# Side-chain replacements in a minibinder against a gamma-glutamylcyclotransferase family protein

A tryptophan on a beta strand was the landmark of this site, a patch of strands and adjoining loops on a gamma-glutamylcyclotransferase family protein from Limnohabitans sp. Rim8. All structures and binding effects described here are model predictions, and experiments might show something different.

Target sequence: MNYYIFIYGTLLPGLGLHPHMLGGLWVADARCHAHLYDLGEYPGMTRSMPGDPSCVTGEVYTVDESHLHRLDELEGLVPGNDEASLYLRQRITLVNPGNLLSFEVWGYFYNGSLTGCPRIHSGDYKEYLSCKFSGLRE

Starting minibinder, 69 residues: SHFSIETLTLIVQLLFKLLQEAEKNGESSELQEAIEELLQMFAEMRQEKEEEYAASSSSSSSKKKKKKN

Folding the sequences together gives this model.
Amino acid sequence: MNYYIFIYGTLLPGLGLHPHMLGGLWVADARCHAHLYDLGEYPGMTRSMPGDPSCVTGEVYTVDESHLHRLDELEGLVPGNDEASLYLRQRITLVNPGNLLSFEVWGYFYNGSLTGCPRIHSGDYKEYLSCKFSGLRE
Amino acid sequence: SHFSIETLTLIVQLLFKLLQEAEKNGESSELQEAIEELLQMFAEMRQEKEEEYAASSSSSSSKKKKKKN
């Protein structure tokens, strides 16, 4: 059984966790309506209110069930215990400026505190990192 | 046999949309499985063609790692 998952952070091509997508297959570039935050070493998206125009930019991959379970573990999902989970895997509705991809897939929503976490207003984590490090000596 | 990466990208995207419509409409599991098999096949072809293009554009150590390491 194959699952379709939206990724928007460190799993993206060229970023540090992308090797964990090995065995999965790219399907589409995509966006969803959500807010995006800088959590330090990785980003997190959270749900937004209906009508909020903010988008998160990412990609959809197809993965098998065993691969999905490995991603759940990597994202700190604790089966049967939402409160203890770092991210929750939920259905999302994609928004695409193209004409083909207005449908639901899986996505990881951050489930922790946002206190002190900067918002990434562009919703584009790769662009954000490019700007963040071009202005710093790190 | 000689589909471009651009053509394969379009085929994958169309099959993905078709699968979602079939699921929403409650189409038979046989139809949904057939669509998903085609999606898998063309997504694999696309990935293989991307790797071929990357390999022909680069002959560095990353090419070796990408292939077998």

The binder began with two helices against the target. From helix 1, Thr9, Val12, Phe16, Leu19 and Gln20 covered target Tyr4, Trp26, Val27, Val60 and Phe103. Helix 2 ran from target Tyr4 to Leu25 and Trp26. Each round made one or two replacements in the baseline, meaning the best design so far, and was judged against it.

Round 1. Binder Ala43, which sat in helix 2 against target Leu25, was changed to Ile. Predicted binding was much weaker, and Ala stayed. The model could no longer place the binder reliably. A bulky, beta-branched side chain probably did not fit where the helix passed close to the strand.

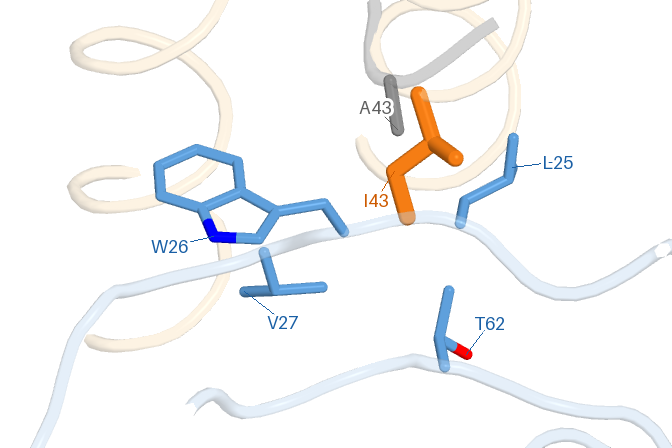
Ala43 to Ile, overlaid on the earlier pose, with the old side chain gray, the new one orange, and target Leu25, Trp26, Val27 and Thr62 blue. These views use one predicted model apiece and draw its polar contacts as dashes; only those that persist from model to model count as bonds in the text.

Round 2. Glu36 to Gln was combined with Ala43 to Ile, both in helix 2. The glutamate had hydrogen-bonded to target Tyr4, and the alanine had touched Leu25. The pair weakened predicted binding sharply and was dropped. No dependable pose emerged, but since Ile43 alone had done the same, this said little about Gln36.

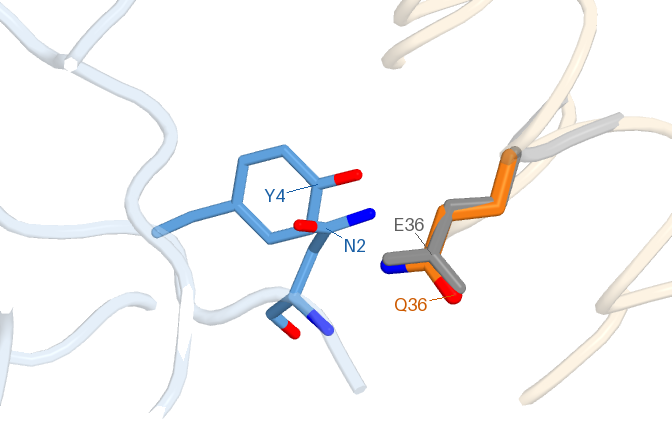
Glu36 to Gln, overlaid on the earlier pose beside target Asn2 and Tyr4.

Round 3. Binder Glu36, the hydrogen-bond partner of target Tyr4, went to Leu alone. The variant was predicted to bind far more weakly, so the baseline stood. Its position on the target was uncertain. A leucine side chain cannot accept a hydrogen bond, which suggested that the polar contact helped to locate helix 2.

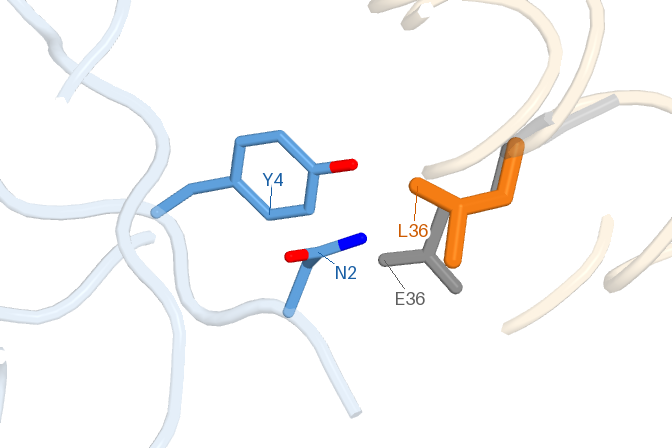
Glu36 to Leu, overlaid on the earlier pose near target Asn2 and Tyr4.

Round 4. Lys17 in helix 1, which had no consistent contact with the target, became Phe. Predicted binding was stronger, and Phe17 entered the baseline. The ring lay against target Leu101 and Phe103, plausibly burying more of that hydrophobic loop. The binder also shifted, and its Gln40 traded contact with target Leu25 for a hydrogen bond to Thr62.

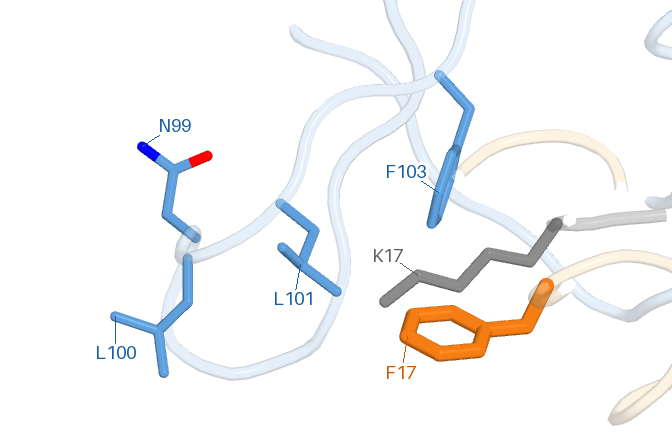
Lys17 to Phe, with target Asn99, Leu100, Leu101 and Phe103.

Round 5. Leu39 to Glu altered a helix 2 residue that had rested on target Tyr4. Modelled binding became much weaker, and Leu was retained. The variant had no well-defined pose. The likely cost was putting a carboxylate, which prefers water, where a nonpolar side chain had covered an aromatic ring.

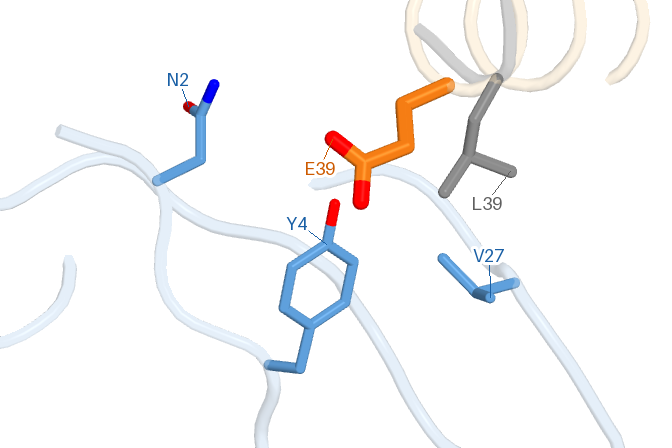
Leu39 to Glu, overlaid on the earlier pose with target Asn2, Tyr4 and Val27.

Round 6. In helix 2, Glu36 to Leu came with Glu44 to Gln. The first glutamate had hydrogen-bonded to target Tyr4, and the second had leaned on Leu25. The prediction was for far weaker binding, and neither was kept. The binder could not be docked with any certainty. Leu36 was enough to account for that, and Gln44 evidently did not rescue it.

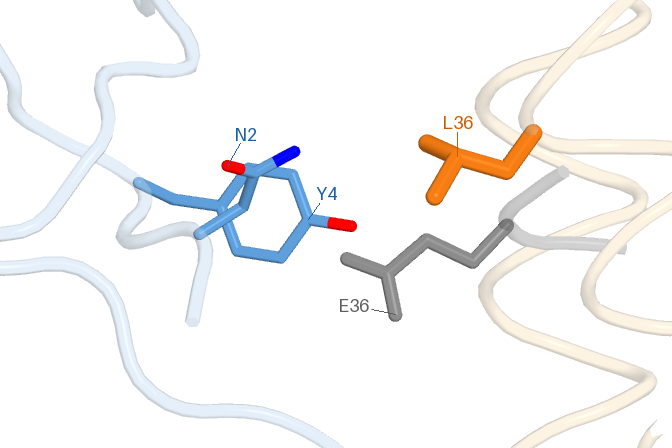
Glu36 to Leu, with target Asn2 and Tyr4.

Round 7. Thr9, lying against target Trp26 early in helix 1, was trimmed to Ser. This strengthened predicted binding and was carried forward. Ser9 still touched the same tryptophan, so the contacts did not explain the gain. Removing a beta branch may have suited the helix or eased its approach to the indole.

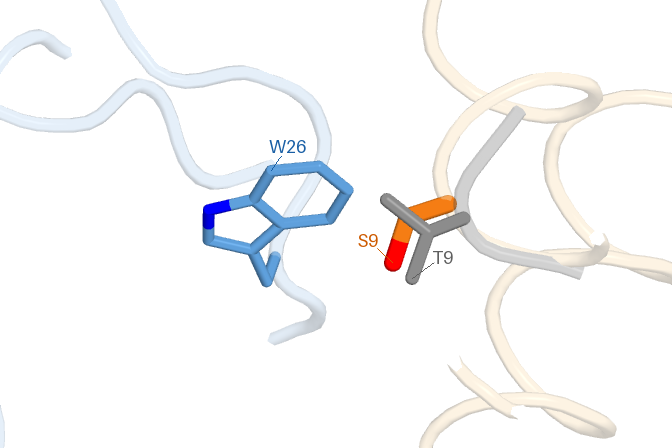
Thr9 to Ser, beside target Trp26.

Round 8. Binder Phe17 to Trp and Arg46 to Ile were made together; the old residues had contacted target Phe103 and Trp26, respectively. Computed binding was much weaker, leaving the baseline unchanged. Both new side chains kept those partners. However, binder Val12 lost target Trp26, binder Phe16 exchanged target Ala28 for Phe103, and binder Gln47 gained a hydrogen bond to the backbone of target Gly24. Helix 1 may have been seated less well, but neither replacement could be singled out.

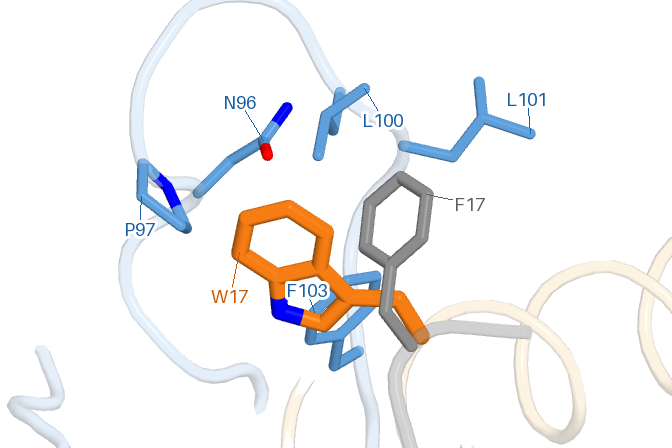
Phe17 to Trp, with target Asn96, Pro97, Leu100, Leu101 and Phe103.

Round 9. Helix 2 received Glu36 to Arg and Leu39 to Phe. In this baseline the glutamate hydrogen-bonded to both Asn2 and Tyr4 of the target, and the leucine touched Tyr4. Much weaker predicted binding ruled the pair out. The binder adopted a different pose, with Arg36 lacking a stable partner and Phe39 over target Leu25 and Thr62. Charge reversal, added bulk or both could have dislodged the helix.

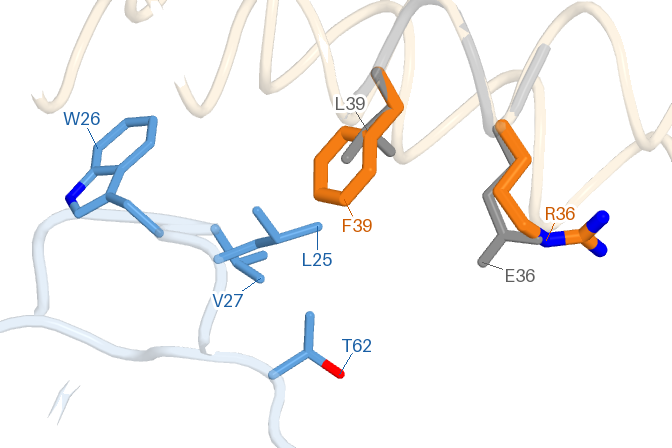
Leu39 to Phe and Glu36 to Arg, with the old binder overlaid on the new pose and target Leu25, Trp26, Val27 and Thr62.

Round 10. Gln13 to Trp in helix 1 accompanied Ala43 to Val in helix 2. The glutamine had touched target Trp26 and Ala28, and the alanine Leu25. Predicted binding came out far weaker, and both were discarded. Trp13 reached target Ala28, Leu94 and Phe103, while Val43 stayed on Leu25. The pose shifted and, despite new contacts elsewhere, binder Ser9 and Val12 lost their hold on the strand bearing target Trp26. Either larger residue might have levered them away.

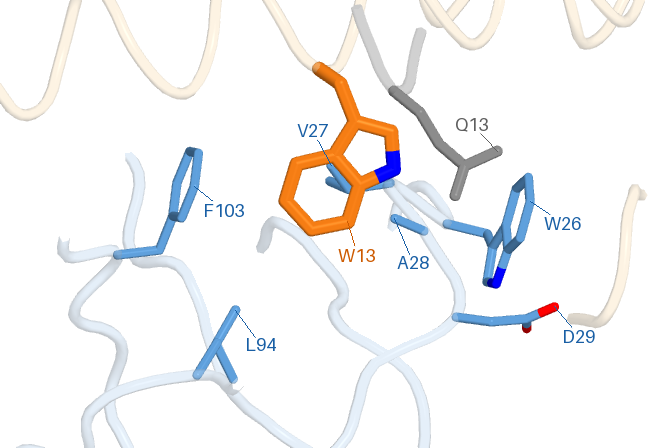
Gln13 to Trp, with target Trp26, Val27, Ala28, Asp29, Leu94 and Phe103.

Round 11. Ser9 to Arg and Phe16 to Tyr both fell in helix 1. The serine had met target Trp26, and the phenylalanine had nestled among target Tyr4, Val27, Ala28, Leu94 and Val105. Binding was predicted to be much weaker, so the baseline held. No trustworthy complex was obtained. A hydroxyl buried in a hydrophobic patch could have been responsible, as could a long arginine crowding the tryptophan.

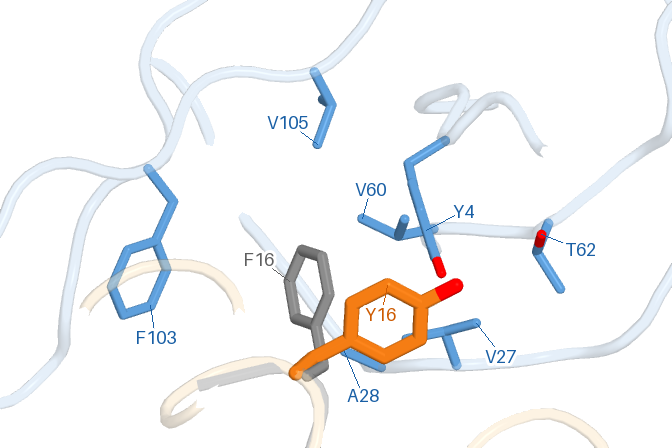
Phe16 to Tyr, overlaid on the earlier pose among target Tyr4, Val27, Ala28, Val60, Phe103 and Val105.

Round 12. Binder Phe16, in that same hydrophobic patch, was changed to Leu by itself. Predicted binding weakened greatly, and Phe remained. The model found no convincing arrangement of the two proteins. Hydrophobicity alone seemed insufficient here, and the reach and flat face of the ring were probably needed to span the strands.

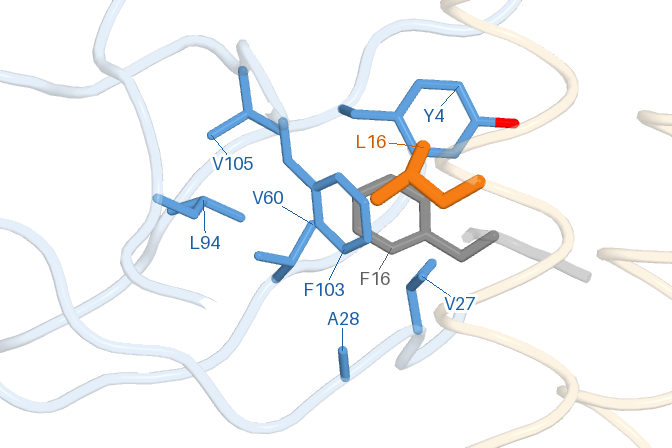
Phe16 to Leu, among target Tyr4, Val27, Ala28, Val60, Leu94, Phe103 and Val105.

Round 13. Gln20 to Met and Glu21 to Ser changed neighbours in helix 1. The glutamine had touched target Phe103 and hydrogen-bonded to the backbone of Glu104, while the glutamate only grazed Leu101. Together they gave stronger predicted binding, and both were kept. Met20 contacted target Tyr4 and Phe103, and Ser21 also met Phe103. Binder Gln13 gained a hydrogen bond to the backbone of target Asp29, and binder Leu39 reached target Val27. Flexible, nonpolar methionine may have suited the two rings, though removing the glutamate could have mattered as much.

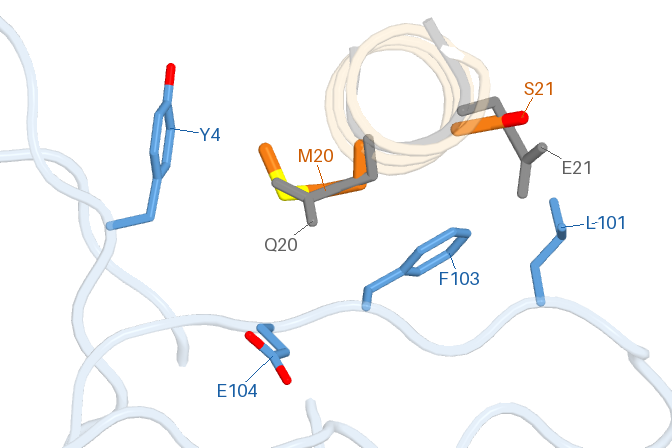
Gln20 to Met and Glu21 to Ser, with target Tyr4, Leu101, Phe103 and Glu104.

Round 14. Lys24 in helix 1, which hydrogen-bonded to the side chain and backbone of target Ser102, became Pro. The result was far weaker predicted binding, and the replacement was rejected. The binder took up another pose, in which Pro24 merely brushed target Asn99. Proline lacks a backbone amide hydrogen and probably distorted the helix.

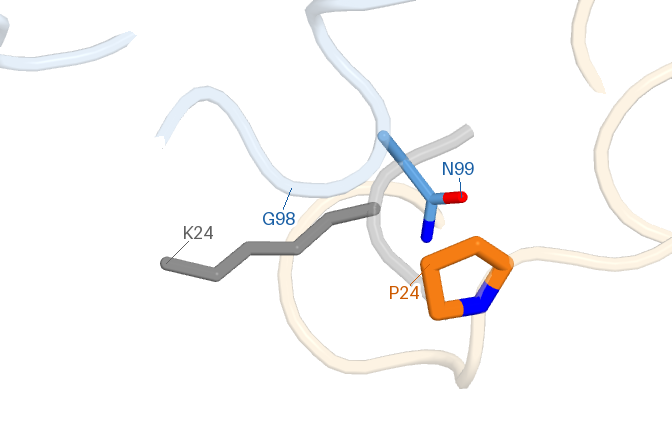
Lys24 to Pro, with the old binder overlaid on the new pose near target Gly98 and Asn99.

Round 15. Binder Lys24, with the same bonds to target Ser102, was next changed to Tyr. Predicted binding was about the same, and the baseline kept Lys. In a shifted pose, the ring lay along target Leu101 and Ser102. Packing apparently made up for the lost hydrogen bonds, which suggested that the trouble with proline went beyond losing them.

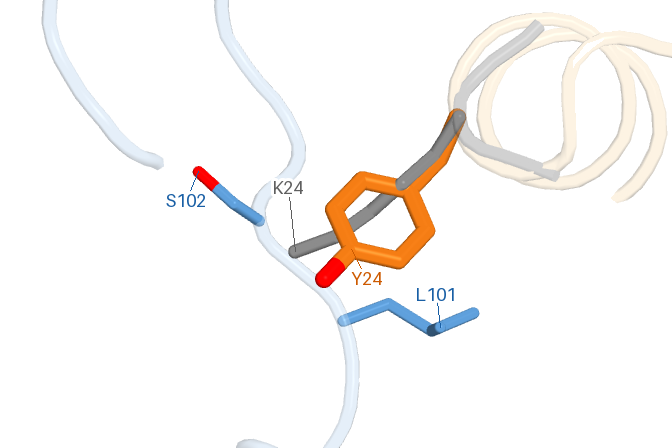
Lys24 to Tyr, with target Leu101 and Ser102.

Round 16. Leu19 to Tyr in helix 1 was paired with Gln47 to Arg in helix 2; the old residues had rested on target Tyr4 and Leu25, respectively. The model predicted stronger binding, and both joined the baseline. Each kept its partner. Binder Lys24 gained packing against target Ser102 and binder Gln40 a hydrogen bond to Thr62, while binder Phe16 and Met20 lost target Val105 and Tyr4, respectively. Contact between the tyrosine rings or the longer arginine chain may have helped, but their contributions were not separated.

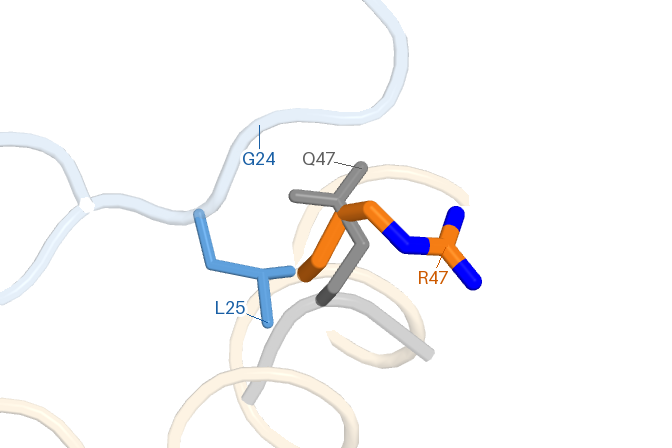
Gln47 to Arg, with target Gly24 and Leu25.

Round 17. Arg46, which lay against target Trp26 from helix 2, was replaced by Tyr. Predicted binding hardly moved, so Arg stayed. Tyr46 made the same contact. Both side chains offer a flat group to an indole, which may be why either served.

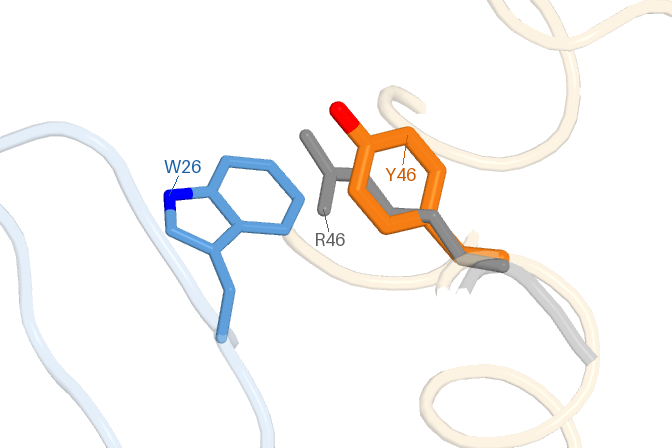
Arg46 to Tyr, beside target Trp26.

Round 18. Binder Glu36, hydrogen-bonded to target Asn2 and Tyr4, was changed to Met. This left predicted binding much weaker and was not adopted. Met36 only skimmed target Tyr4, and the pose shifted. Binder Met20 regained that tyrosine, but binder Leu39 lost it, and binder Phe16 and Lys24 lost packing against target Val60 and Ser102. As with leucine, a nonpolar side chain seemed unable to stand in for the hydrogen bonds.

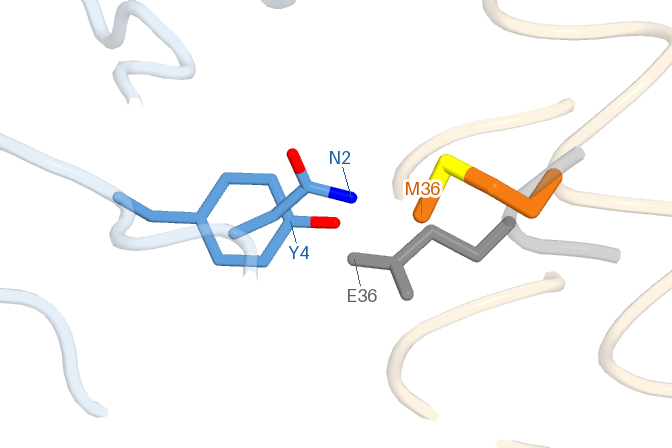
Glu36 to Met, with target Asn2 and Tyr4.

The best design overall came from round 16, and its predicted binding was far stronger than that of the start, with a confidently modelled interface. It carried Thr9 to Ser, Lys17 to Phe, Leu19 to Tyr, Gln20 to Met, Glu21 to Ser and Gln47 to Arg.

Final sequence: SHFSIETLSLIVQLLFFLYMSAEKNGESSELQEAIEELLQMFAEMRREKEEEYAASSSSSSSKKKKKKN

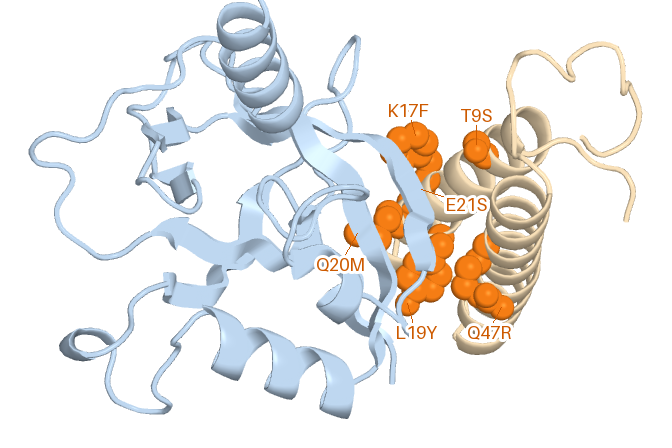
The whole final complex, with the target pale blue, the binder pale orange and the side chains that differ from the start as orange spheres.

For this target, the predictions favored a binder built around Phe16, set among target Tyr4, Val27, Ala28, Val60 and Leu94, and Glu36, hydrogen-bonded to target Asn2 and Tyr4. They also favored nonpolar Leu39 beside that tyrosine and small residues where the helices passed the tryptophan's strand, namely Ala43 at target Leu25 and Ser9 at Trp26. The loop around target Phe103 rewarded hydrophobic cover from binder Phe17. Binder Met20 with Ser21, and Tyr19 with Arg47, were supported only as pairs, while positions 24 and 46 tolerated tyrosine without gain. The predictions argued against losing the ring at 16, a nonpolar residue at 36, a negative charge at 39, branched bulk at 43 and proline at 24.